Q: The target is the nucleoid-associated protein Rru_A3472: MKNIGQMLKQAQQLQTRMAEVQEELKAMDVSGQSAAGMCVVTLDGKGGVRSIKIDPSLVDPKETEVMEDLIVAAFNDAKAKVDEMVKEKMSELTGGLKLPPGMSLPF
The starting design is a minibinder: SNPWSVEEILEVIENPFDHTFLQIYVALKSAAQKLLSESDDEEEKKELTEDLEILDRKIEEIMEKAYQAWKAKNQ

Folding the sequences together gives this model.
Amino acid sequence: MKNIGQMLKQAQQLQTRMAEVQEELKAMDVSGQSAAGMCVVTLDGKGGVRSIKIDPSLVDPKETEVMEDLIVAAFNDAKAKVDEMVKEKMSELTGGLKLPPGMSLPF
Amino acid sequence: SNPWSVEEILEVIENPFDHTFLQIYVALKSAAQKLLSESDDEEEKKELTEDLEILDRKIEEIMEKAYQAWKAKNQ
């Protein structure tokens, strides 16, 4: 037996909690690295880029591909950490929620 | 204000949470409308009408947000 009002209340509560979590994630700093810490990328919990730090020894104007690859590696390291933290937070939010049939949260 | 249908907004909406909640609220609205049309219970009809008012506001909020985001990106 469906209870529209109960489902609506649960959806509104989840939507509000999601907005609160999004603000919490935005306040976080998550760092990834490559080249034994010579390249560091810092993201917020929503994946926004805060900073990139590159050791000057990695900078060669005639061989930029090495630096680019190390930035990509550091970025991917940071993103993996963000994804795991987001996954944990979202798992805490979805415990006990019942969605309408055929629907799921995007995480 | 937004001239687009729910279906048109769903094609352009980029925020995955807003996409999901729009679908949830639209599904709940459809179910509530069906139950309202079939109900003989005045208390149930009042509750469903109140739920539909909330659902309409939630749907409108998401659709307007998505339309304004699309408009800003495509100007």
How does it sit?

A: All structures and outcomes here are computed, not measured. The binder's second helix lays F17, F21, Y25 and L28 along the target helix running from I4 to Q22, while binder P16, T20 and I24 meet the target's tail around M103 and P106. The binder's third helix adds contacts at target I4, G5, L8 and Q12. This is the initial working design.

Q: Would I54->V disrupt binding?

A: No, predicted binding looks undisturbed. Valine is a carbon shorter but still reaches target L8, although binder D51 loses touch with that leucine. The working design keeps I54.

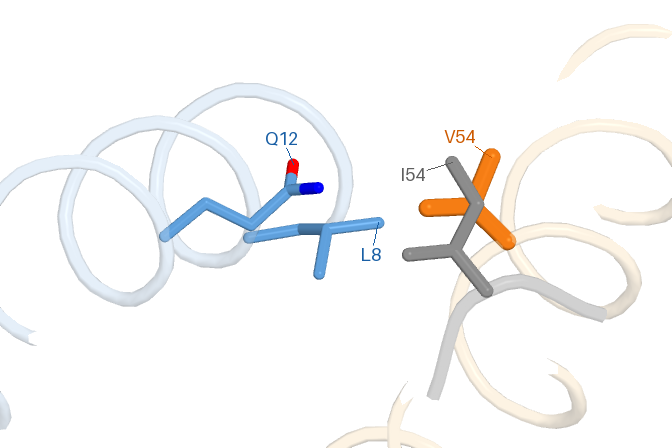
I54->V near target L8 and Q12, with the old side chain gray, the new one orange and target residues blue. Dashes in these pictures mark polar contacts in a single prediction; only those that persist from model to model count as bonds in the text.

Q: Characterise the effect of F17->Y.

A: Neutral: modelled binding is about the same. The ring stays against target M18, Q22 and F107 and gains a hydrogen bond to Q22. It leaves target P106, and binder F21 leaves target M18, perhaps cancelling the gain. F17 stays.

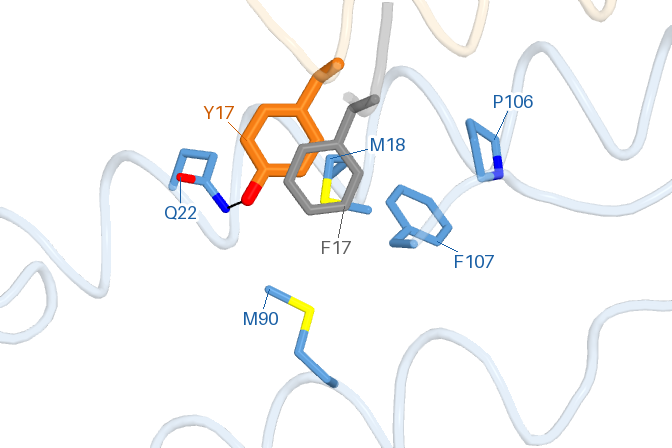
F17->Y among target M18, Q22, P106 and F107.

Q: Y25->F, A27->S, A32->L and I62->V: keep or toss?

A: Toss; predicted binding is far worse, with no reliable placement on the target. Phenylalanine lacks the hydroxyl that lets Y25 hydrogen-bond to target Q15. The other edited positions only grazed the target, which makes Y25->F a suspect, though it isn't isolated.

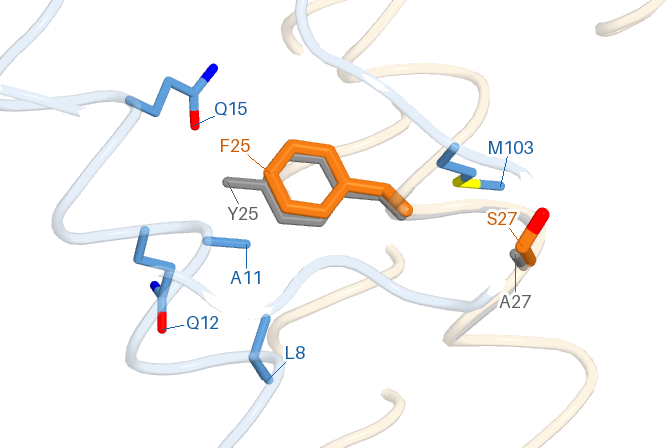
Y25->F and A27->S laid onto the earlier pose, near target L8, Q15 and M103.

Q: Up, down or flat after P16->F, T20->N, Y25->N and L55->M?

A: Far down in the prediction, and the pose is uncertain, so these are dropped. Asparagine probably cannot replace the Y25 ring against target L8 and A11. But the residues touching target P106 change too, as does another partner of L8, so the cause is unresolved.

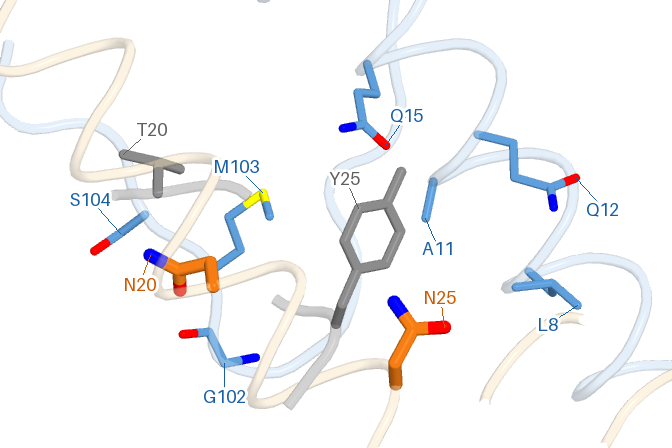
Y25->N and T20->N with target L8, A11, Q15 and M103.

Q: Suppose T20->M goes in. What happens to binding?

A: It is expected to stay put. The longer, nonpolar methionine keeps target P106 and also reaches L105, but that extra contact with the tail brings no clear benefit. The working design is unchanged.

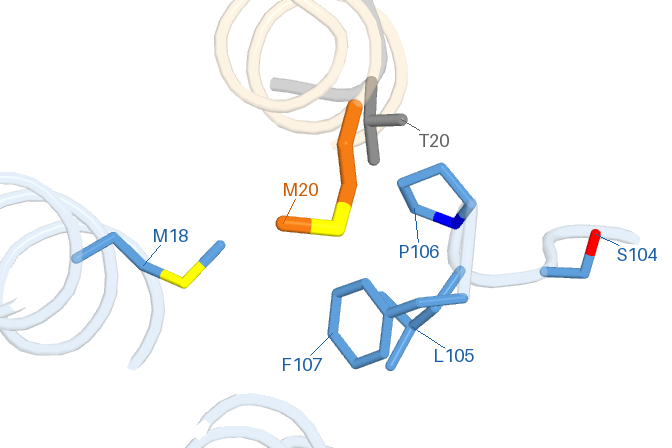
T20->M beside target L105 and P106.

Q: Is the effect of F17->Y with Y25->L positive, negative or null?

A: Strongly negative for predicted affinity, so neither is kept. Y17 trades target P106 for M90. L25 merely brushes target L8, giving up A11 and the Q15 hydrogen bond, and binder F21 shifts off target L14 and M18. Since F17->Y alone was neutral, losing Y25 is the likely cause.

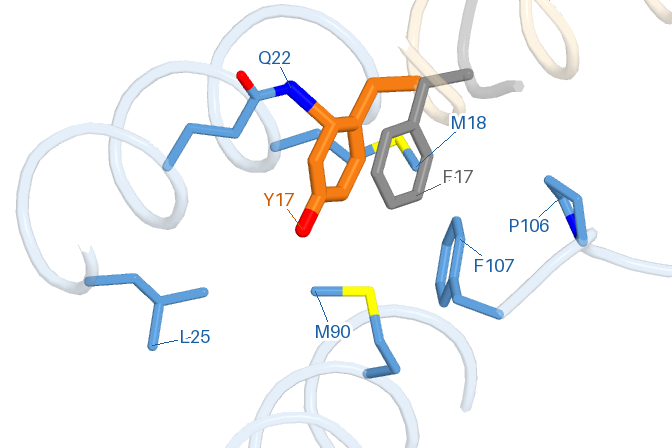
F17->Y with target M18, Q22, M90 and F107.

Q: Would T20->L with A31->Y disrupt binding?

A: No, the pair enhances predicted binding and joins the working design. L20 moves from target P106 to the hydrophobic M18, M90 and F107. Where alanine hardly reached target I4, Y31 rests on I4, P100 and P101. Binder F17 also swaps the tail for target M90, and binder N15 hydrogen-bonds to target Q22. More nonpolar burial plausibly helps, but neither edit can claim sole credit.

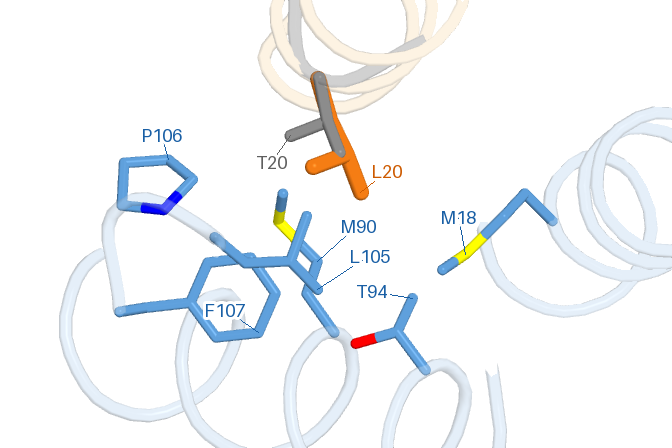
T20->L near target M18, M90 and F107, with the old binder laid onto the new pose.

Q: What is the effect of P16->A in this mutant?

A: Unfavourable: modelled binding suffers. Proline touches target V86, whereas alanine finds no lasting partner. The bond from binder N15 to target Q22 goes, as does the contact of binder L20 with target M90. Proline's rigidity may help position this end of the helix, and it stays.

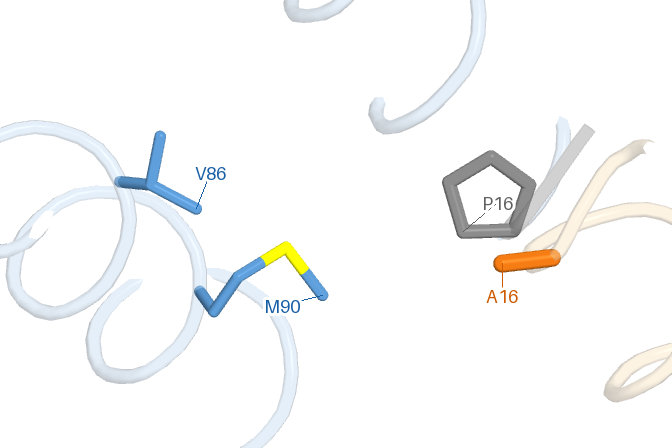
P16->A near target V86 and M90.

Q: P16->V, F17->N, F21->Q and D51->Y: keep or toss?

A: Toss; predicted binding falls sharply and no dependable pose emerges. F17 covered target M18, V21, Q22, L25, V86 and M90, while F21 covered A11, L14, Q15 and M18. Polar amides probably suit these largely greasy surfaces poorly. The mutant also replaces P16 and the aspartate bonded to the backbone of target G5, so blame cannot be divided.

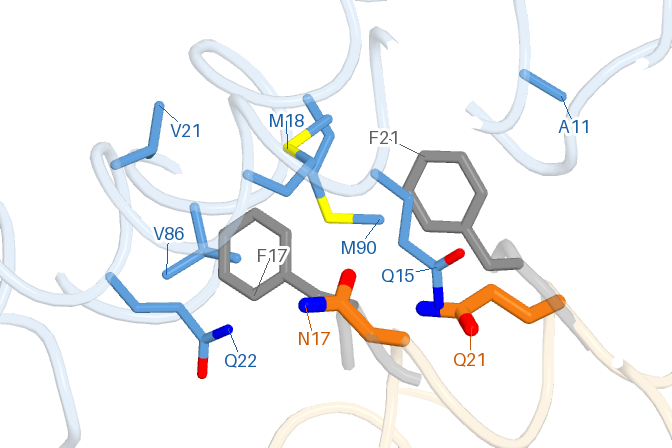
F17->N and F21->Q laid onto the earlier pose, near target Q15, M18, V21 and M90.

Q: Up, down or flat after Y31->W and A32->Q?

A: Down, by prediction, so both are dropped. Tryptophan keeps target P100 and gains M103 but loses I4 and P101, while binder I24 and A27 lose M103. Q32 touches target I4 as alanine did. The larger ring may unsettle the tail, although glutamine could contribute.

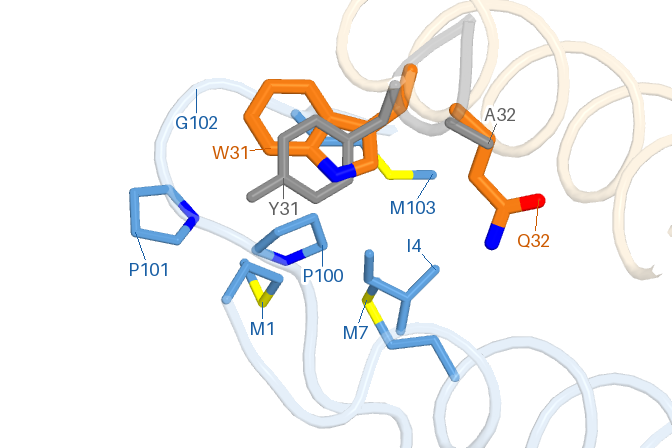
Y31->W and A32->Q near target I4, P100, P101 and M103.

Q: What happens to binding with E44->L and E47->K?

A: Predicted binding stays put. E44 touched target M1 and E47 only skimmed it; neither replacement holds a contact. These glutamates seem peripheral, and the working design is unchanged.

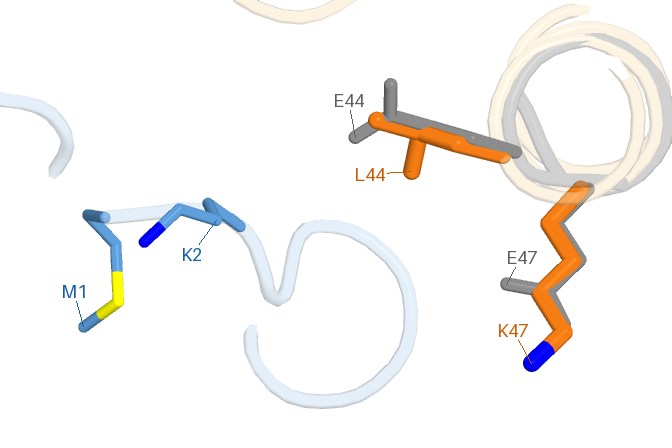
E44->L and E47->K near target M1 and K2.

Q: Positive, negative or null for E44->V with D51->E?

A: Null, as modelled, so neither is adopted. V44 lets go of target M1. E51 preserves both the contact with target I4 and the hydrogen bond to the G5 backbone, suggesting either carboxylate can serve there.

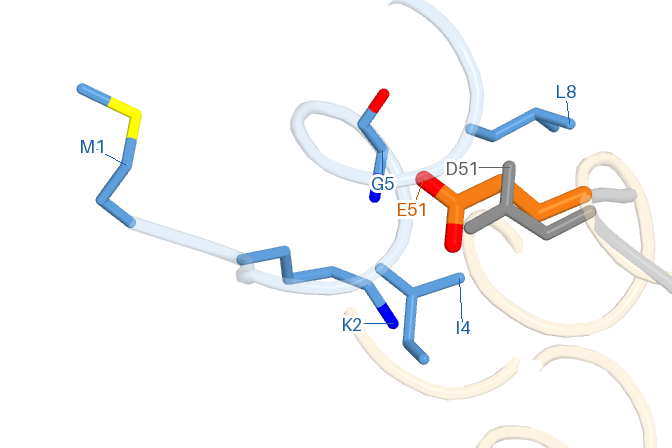
D51->E beside target I4 and G5.

Q: Would F21->M disrupt binding?

A: No, it improves predicted binding, and M21 enters the working design. Methionine meets the same target residues: A11, L14, Q15 and M18. The contacts don't explain the gain, though a flexible nonpolar chain might fit more comfortably than a rigid ring.

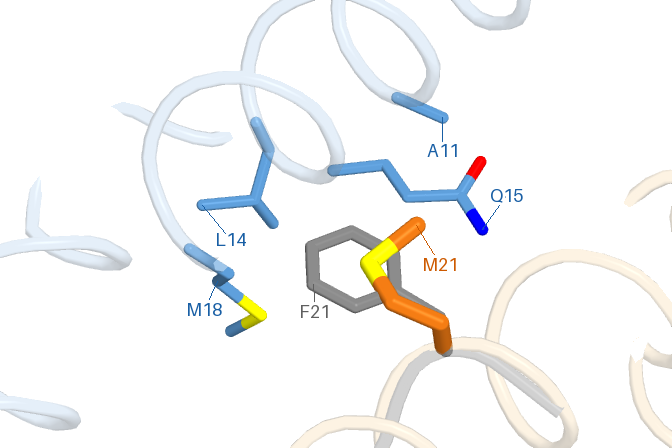
F21->M against target A11, L14, Q15 and M18.

Q: Characterise Q23->K with A32->Y.

A: Neutral: computed binding hardly changes, and neither is carried forward here. K23 makes firmer contact with target P106. Y32 extends from target I4 to M7 and L8, hydrogen-bonding to the I4 and L8 backbone. Possibly offsetting this, binder M21, I24 and Y25 lose target A11, M103 and L8, respectively.

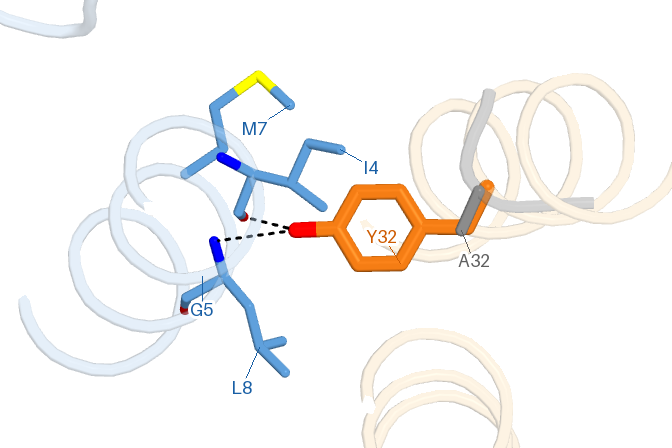
A32->Y near target I4, M7 and L8.

Q: M21->K and A32->V: keep or toss?

A: Toss; predicted binding worsens. K21 retains target Q15 and M18 but loses A11 and L14, while V32 still touches target I4. A charge on that nonpolar patch is the likelier problem, though the edits aren't separated.

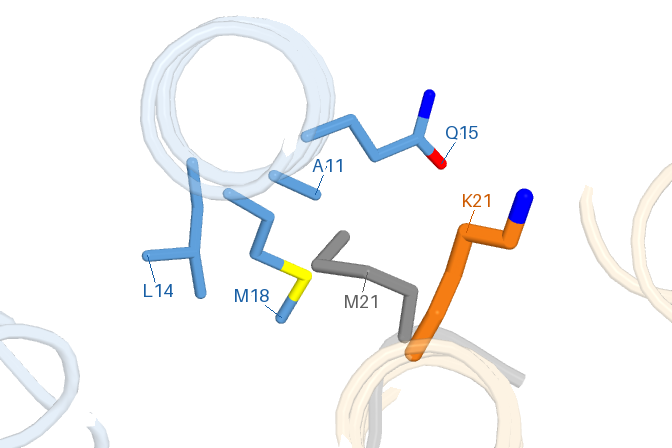
M21->K with target A11, L14, Q15 and M18.

Q: Up, down or flat after A32->Y alone?

A: Flat in the prediction, so A32 stays. Tyrosine bonds to the target I4 backbone and touches I4 and L8, but binder Y25 loses L8, and binder Y31 and D51 lose I4. It seems to take over its neighbours' contacts.

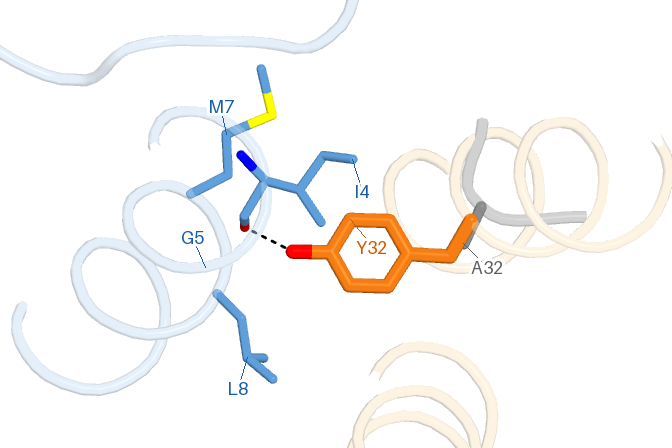
A32->Y beside target I4 and L8.

Q: What happens with P16->Q, F17->Y, Y25->F and L55->I?

A: Predicted binding decreases, and the set is dropped. Q16 loses proline's contact, now with target M90. Y17 gives up target V21, L25 and V86, and F25 keeps target L8 and A11 but loses Q15 and its hydrogen bond. I55 still meets target L8. Any of those losses could matter.

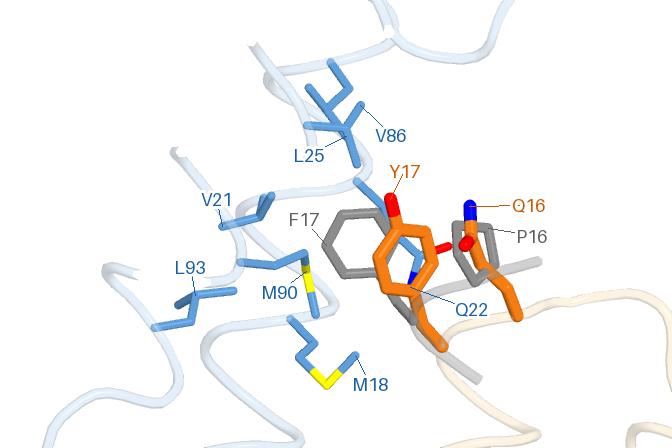
F17->Y and P16->Q near target M18, V21, L25, V86 and M90.

Q: Positive, negative or null for L20->T, Q23->K, L35->D and I62->G?

A: Positive for predicted affinity, and all join the working design. T20 keeps leucine's partners, target M18, M90 and F107, and K23 settles against target P106. D35 trades target I4 for M1, hydrogen-bonding to its backbone, where an acid plausibly suits the chain's start. G62 gives up a marginal touch on target Q15. Binder I24 and A27 shift from target M103 to F107 and P106, respectively. No single edit can be credited.

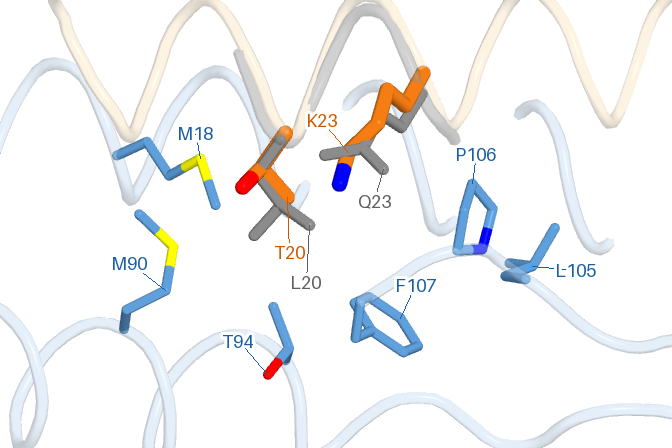
L20->T and Q23->K near target M18, M90, P106 and F107.

Q: Would F17->L, M21->D, K23->G and K58->M disrupt binding?

A: Yes, predicted binding is severely disrupted, with no trustworthy pose, so none is kept. The mutant shrinks the ring spanning target M18 to M90, puts a charge by target L14, removes the side chain on target P106, and forfeits K58's hydrogen bond to target Q15. Their separate effects are unknown.

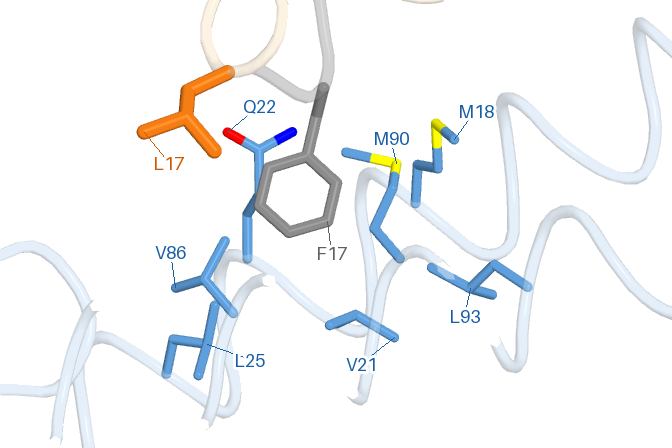
F17->L laid onto the earlier pose, near target M18, V21, L25 and M90.

Q: Which design comes out best overall?

A: The one carrying F21->M, Q23->K, A31->Y, L35->D and I62->G, with position 20 back at threonine. It is predicted to bind far better than the start, with a confidently modelled interface: SNPWSVEEILEVIENPFDHTMLKIYVALKSYAQKDLSESDDEEEKKELTEDLEILDRKIEEGMEKAYQAWKAKNQ

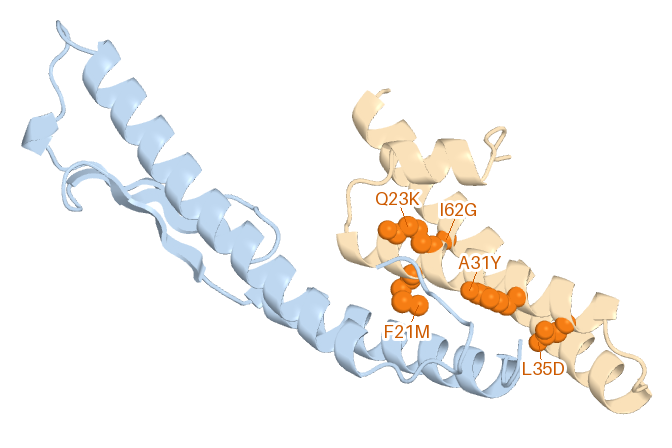
The final complex, with the target pale blue, the binder pale orange and side chains that differ from the start as orange spheres.

Q: What does this target want from a binder?

A: The predictions favour a helix with a largely nonpolar face. Binder F17 sits between the target helices bearing M18 and M90, with proline preferred to alanine just before it. Position 21 favours methionine over phenylalanine against target A11, L14 and M18. Y25 offers both a ring for target L8 and a hydroxyl for Q15, and every mutant replacing it fares worse, though always alongside other edits.

Threonine or leucine at 20 can meet target M18, M90 and F107. Y31 and D35, each introduced with other edits, engage the target near M1, while an acid at 51 bonds to the target G5 backbone and K58 to target Q15. Binder positions 44, 47 and 54 look tolerant, and tyrosine at 32 adds no clear benefit. The predictions argue against small polar residues at 17, charged or polar ones at 21, and giving up the tyrosine at 25.